# Fitting a helical minibinder around a methionine

A methionine on one of the target's helices sits at the centre of this binding site, where side chains from two binder helices meet it. The target is methylated-DNA--[protein]-cysteine S-methyltransferase, a DNA repair protein, here from Nitrososphaerota.

Target sequence: MKQNSPKQDKNISKRSSTNTINSEDVYNMLLTIPKGKVSTYGDLANALGNPSASRHVGRILSKNPNPIKVPCHRVIMSNGKIGGYALGTQMKKELLQNEGVIFADDYRVNEFSKVRYYPKKG

The 66-residue minibinder starts as: QTPAERREAVMVLRLMKRSARREEGTRDPRARRAIERLLSLDEEQYTSDESTREYQKVVDAVRAAQ

Predicted complex (target, then binder):
């Protein structure tokens, strides 16, 4: 830790966990999701090494400072419902429709498995 | 930036304007001003950062009025 802040400043438990999910890793992973594809919150949590952290991923996405450039609209719930979005749920649906995603009903992606993308650790 | 990126940015602005028009019934003055500002953006001269910022103002003002 010679190149880093003192250990008190680093909170040893948070530093020692490879399962700790930080916002920059989430945003960088979002940049890999292709236009026209979607991932789930759990897919991101899995790829980042903490499968149980999907709600934490959702909180990070809700605070995305660049919601168009960093495509958090491409992350949906595992049941195919799109969920909330920083710019509103209707805008999320319209962005996805513009990218070619088809909806089965108001807020559920049709044939979700065909457009699902599994992010990889970067 | 490429012509394809510019076309995509224009399409996103059009989606934002369409969504904002659905909120034109609001009585809240802040929300009304934000909607008018966004709708006034010129597709030929705006930047994508500008459109996102102006749309966020619409979202925030509409949420605050509810």
């Amino acid at each position: 830790m010679k190149q880093n802040s003192p250990k008190q400043d680093k909170n040893i438990s948070k530093r020692s966990s490879t399962n700790t999910i930080n916002s920059e890793d989430v945003y960088n992973m979002l940049l890999t999701i292709p236009k026209g594809k979607v991932s789930t919150y759990g897919d991101l949590a899995n790829a980042l090494g903490n499968p149980s952290a999907s709600r934490h991923v959702g909180r990070i996405l809700s605070k995305n400072p660049n919601p168009i450039k960093v495509p958090c609209h491409r992350v949906i719930m595992s049941n195919g419902k799109i969920g909330g979005y920083a710019l509103g749920t209707q805008m999320k649906k319209e962005l996805l429709q513009n990218e070619g995603v088809i909806f089965a009903d108001d807020y559920r992606v049709n044939e979700f498995s065909k457009v699902r993308y599994y992010p990889k650790k970067g | 930036q490429t012509p394809a990126e510019r076309r995509e940015a224009v399409m996103v602005l059009r989606l934002m304007k369409r969504s904002a028009r659905r909120e034109e019934g609001t009585r809240d003055p802040r929300a009304r001003r934000a909607i008018e500002r966004l709708l006034s953006l010129d597709e030929e001269q705006y930047t994508s950062d500008e459109s996102t910022r102006e749309y966020q103002k619409v979202v925030d003002a509409v949420r605050a009025a509810q």

Every structure and binding effect described here is computed, with no measurement behind it. Each trial makes one swap in the parent sequence, meaning the best binder so far, and is judged against it.

## Along binder helices 1 and 3

The first trial, L15F, is predicted to impair binding severely. Leu15, on binder helix 1, nestles among the target's Met91, the central methionine, and its helical neighbours Glu94, Leu95 and Asn98. With phenylalanine, the binder cannot be placed reliably, perhaps because the rigid ring is too large for that space.

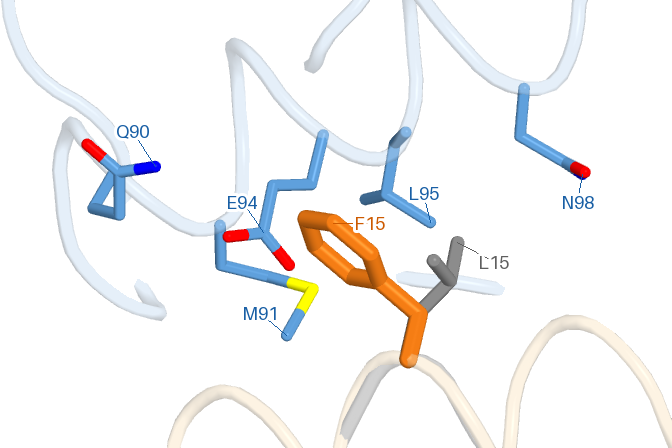
L15F overlaid on the parent's pose, with the old side chain gray, the new one orange, and target residues including Met91, Leu95 and Asn98 blue. Only one of the repeated predictions is pictured each time, with dashes for its possible hydrogen bonds; only those that persist from model to model count as bonds in the text.

On binder helix 3, T52D is also predicted to impair binding greatly. Thr52 rests against Pro67 and Ile68 in a target loop, while the aspartate variant has no dependable bound arrangement. A negative charge probably sits poorly beside those nonpolar side chains.

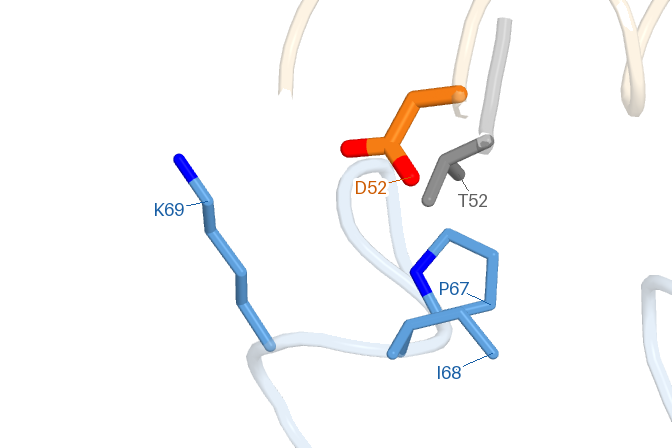
T52D overlaid on the parent's pose, beside the target's Pro67, Ile68 and Lys69.

The E8N swap is predicted to impair binding, though less drastically. Glu8 on binder helix 1 forms a salt bridge with the target's Lys35 but also lies near the target's negative Glu99. Neutral asparagine leaves the binder's position uncertain, suggesting that the attraction is worth more than relief from the repulsion.

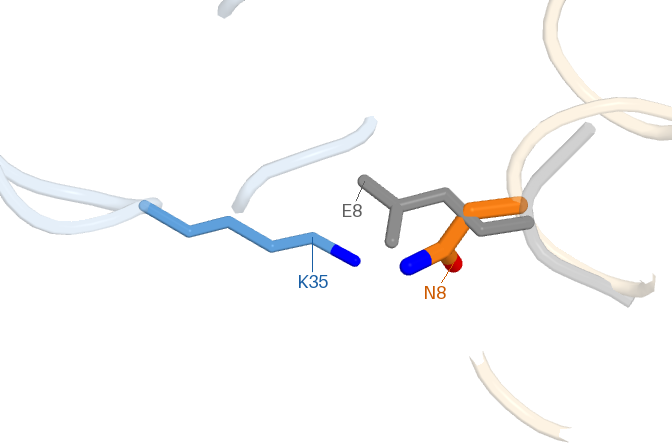
E8N with the target's Lys35.

Further along that helix, R18Y is predicted to impair binding sharply. Arg18 pairs with the target's Glu94, and tyrosine has no positive charge to offer. No convincing complex emerges, so the lost salt bridge and the ring's bulk are both possible causes.

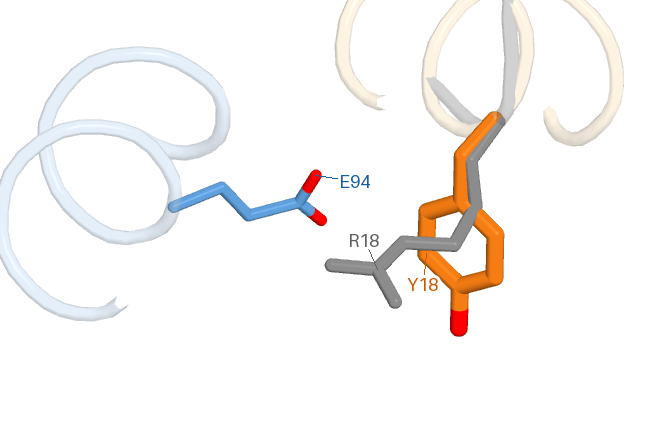
R18Y overlaid on the parent's pose, near the target's Glu94.

## Around the target's Met91

S19V is predicted to improve binding. Ser19 on binder helix 1 only grazes the target's Met91 and Glu94, whereas valine settles against both and reaches Gln90, plausibly filling space with nonpolar surface.

Other contacts shift too. The binder's Met11 meets target Asn98, and its Arg22 trades a salt bridge with Glu94 for packing against Gln90. Binder Val12 loses contact with Leu95, and binder Glu8 is no longer close to Glu99. S19V joins the parent sequence.

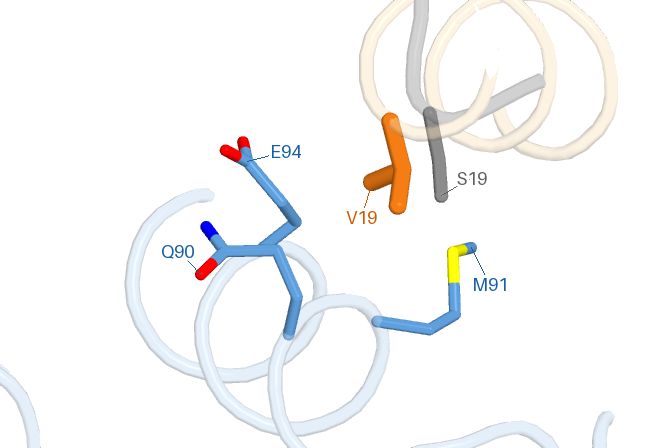
S19V with the target's Gln90, Met91 and Glu94.

In this new parent, Y55F is predicted to impair binding heavily. Tyr55 on binder helix 3 lies against the target's Leu87 and Met91. Phenylalanine lacks only the hydroxyl, yet the variant finds no reliable placement, a result those contacts do not explain.

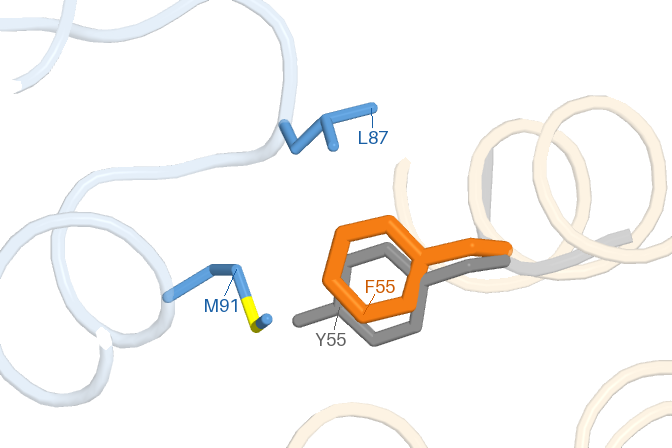
Y55F overlaid on the parent's pose, beside the target's Leu87 and Met91.

Tried with Val19 present, L15F is again predicted to impair binding severely. The binder's leucine now touches target Met91, Leu95 and Asn98, and the ring once more leaves the complex unresolved. This supports the idea of limited room here.

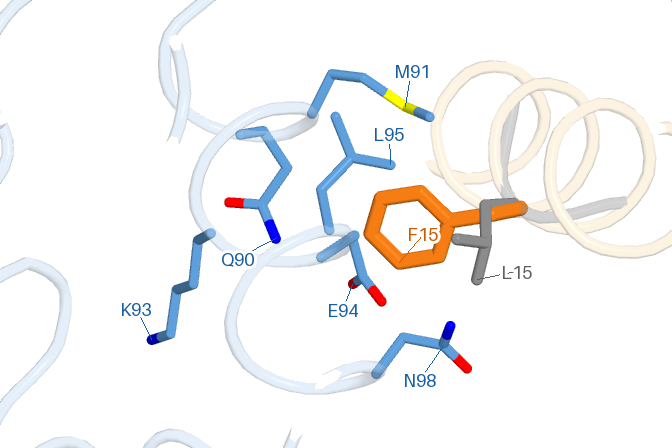
L15F overlaid on the Val19 parent's pose, among target residues including Met91, Leu95 and Asn98.

## Helix 3 and the target's loops

The charge reversal R63D is predicted to impair binding. In this parent, the binder's Arg63 lightly brushes target Tyr85 and Gly88. Aspartate holds no lasting contact, and the binder's Thr52 also loses a contact with target Leu87. Arginine's reach and ability to donate hydrogen bonds may suit this loop better.

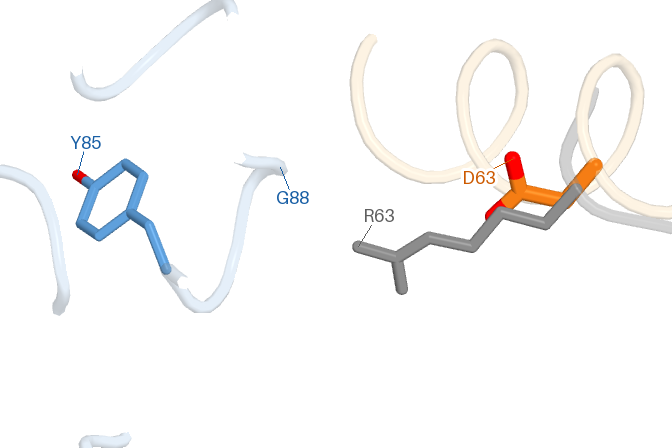
R63D with the target's Tyr85 and Gly88.

With D49T, predicted binding is essentially unchanged, and the swap is not kept. The binder's Asp49 pairs with target Lys69 in the starting model, but here it merely skims Asn66. Threonine makes no consistent contact, and there seems to be little to lose.

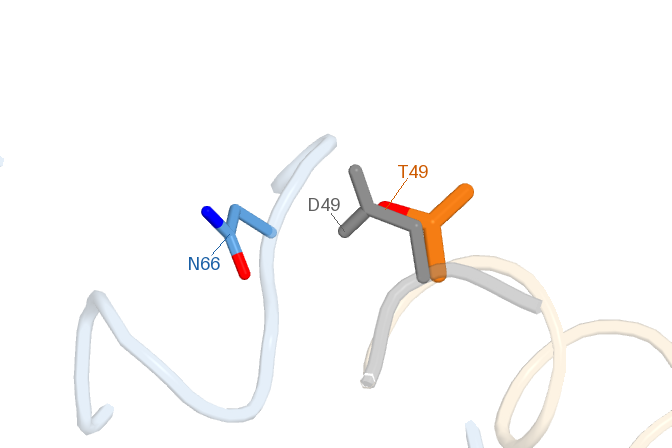
D49T with the target's Asn66.

## The middle of helix 1

L15M is predicted to impair binding. Methionine keeps leucine's contacts with the target's Met91, Leu95 and Asn98 and adds Glu94, but the binder's neighbouring Met16 loses target Ile68. Touching more residues need not mean fitting better, and branched leucine may fill this spot more snugly than a flexible chain.

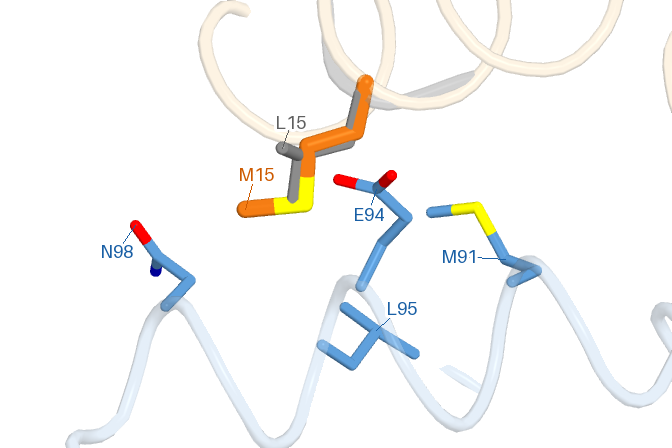
L15M with the target's Met91, Glu94, Leu95 and Asn98.

One helical turn away, M11T is predicted to improve binding. The binder's Met11 leans on target Asn98, which the shorter threonine scarcely reaches. The contacts do not account for the gain, although a long, flexible side chain may be costly to hold against a polar partner. M11T is carried forward alongside S19V.

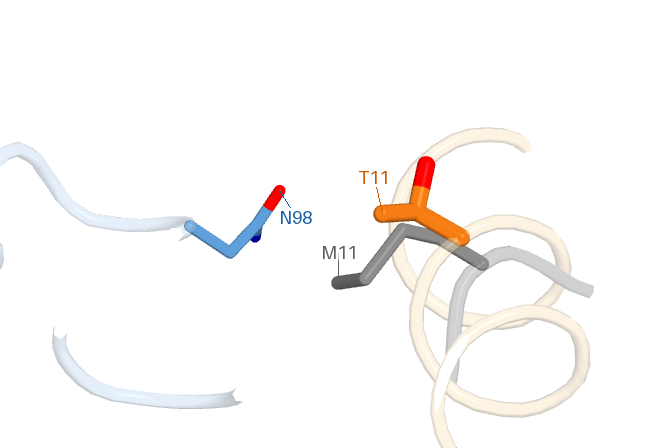
M11T with the target's Asn98.

The M16V trial is predicted to impair binding greatly. The binder's Met16 spans the target's Ile68 and Met91, and with valine there is no trustworthy docked structure. Valine is shorter and branches close to the backbone, so it may fall short of the target or sit less comfortably in the helix.

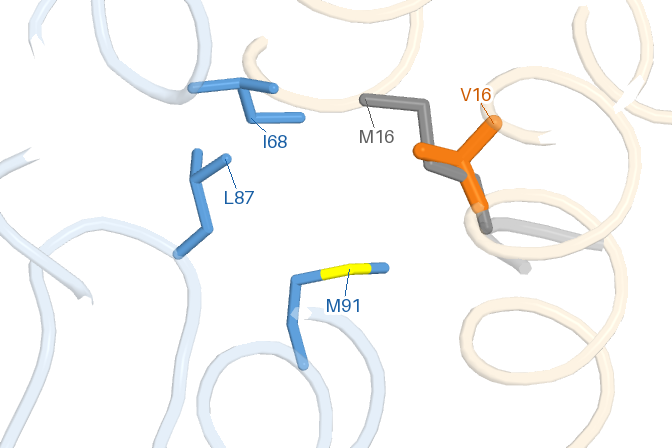
M16V overlaid on the parent's pose, near the target's Ile68, Leu87 and Met91.

## The Ile68 loop and the binder's N-terminus

S48L is predicted to improve binding substantially. Ser48 on binder helix 3 has no stable partner, while leucine reaches the target's Ile68, and covering that hydrophobic side chain is the likely benefit. Meanwhile, the binder's Met16 gives up Ile68, and its Arg63 gains a hydrogen bond to the backbone of target Ala86. The swap enters the parent sequence.

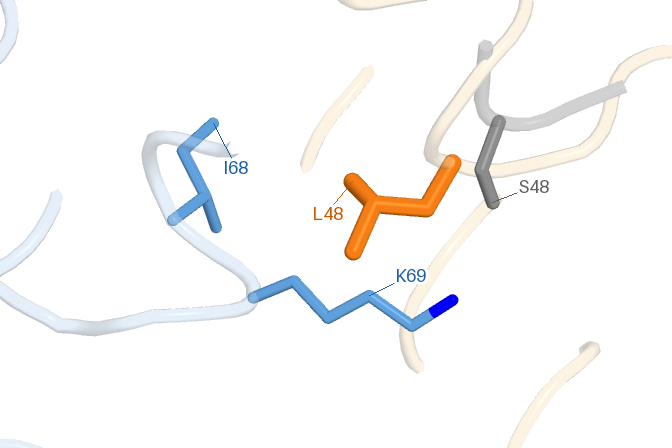
S48L with the target's Ile68 and Lys69.

Q1M leaves predicted binding about where it is. Neither glutamine nor methionine engages the target from the binder's N-terminal loop. A contact appears elsewhere, between binder Asp49 and target Lys69, without evident benefit, and Gln1 stays.

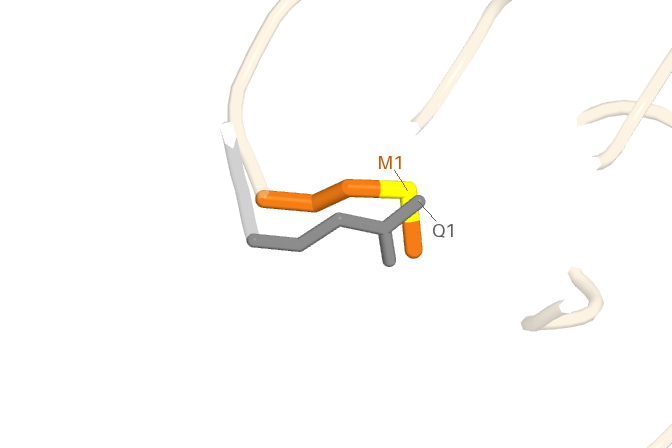
Q1M, with no target residue near enough to draw.

## Either side of Met91

In the current parent, Y55F is predicted to make little difference to binding and is not adopted. Phenylalanine lies against the target's Leu87 and Met91 just as the binder's tyrosine does. The contrast with the earlier Y55F trial shows how much the surrounding sequence matters. Leu48 may supply enough extra grip to make the hydroxyl dispensable, but Thr11 is also new since then, and no variant separates their effects on this swap.

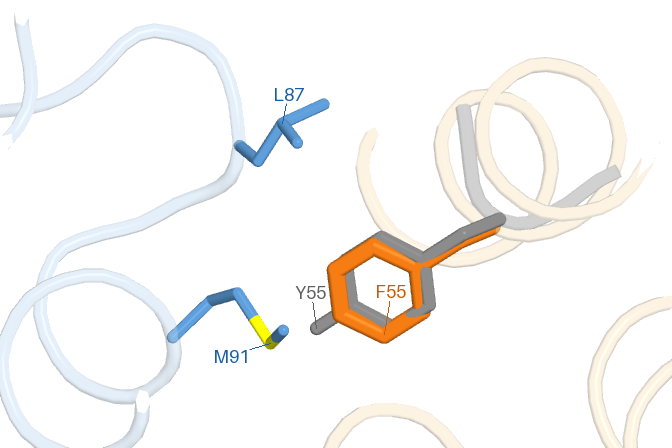
Y55F with the target's Leu87 and Met91.

Back on binder helix 1, L15R is predicted to impair binding drastically. Leucine's fit against the target's Met91, Leu95 and Asn98 gives way to an ill-defined complex. A long, charged side chain is probably hard to accommodate in this partly hydrophobic space.

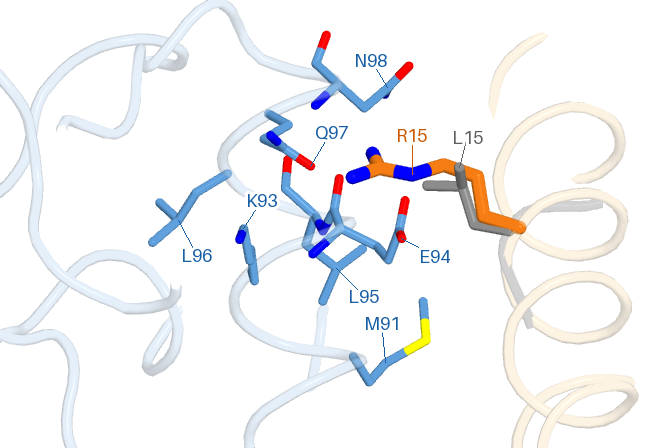
L15R overlaid on the parent's pose, among target residues including Met91, Glu94, Leu95 and Asn98.

## The whole interface

The best design combines M11T, S19V and S48L. Its interface is modelled with confidence, and it is predicted to bind far better than the start.

Its sequence is: QTPAERREAVTVLRLMKRVARREEGTRDPRARRAIERLLSLDEEQYTLDESTREYQKVVDAVRAAQ

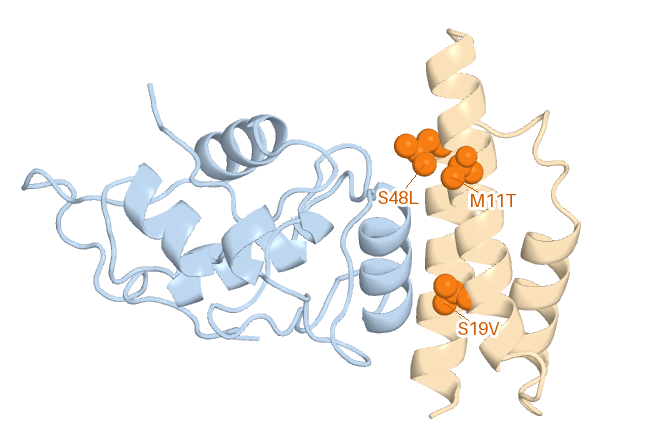
The final complex, with the target pale blue, the binder pale orange and the side chains changed by M11T, S19V and S48L as orange spheres.

The predictions favor a binder that surrounds the target's Met91 with well-fitted hydrophobic side chains: leucine at 15, methionine at 16, valine at 19 and an aromatic ring at 55, where tyrosine is the safer choice across parents. Leucine at 48 extends that surface to the target's Ile68 and brings the largest predicted gain. At binder position 11, threonine is preferred to methionine.

Around this core, the models favor keeping the binder's Glu8 opposite target Lys35, its Arg18 opposite Glu94, and its Arg63 within hydrogen-bonding reach of the Tyr85 and Ala86 backbone. Binder positions 1 and 49 tolerate the swaps tried. The predictions argue against removing those three charges, putting aspartate at 52, shortening Met16 to valine, or replacing Leu15 with an aromatic, charged or more flexible side chain.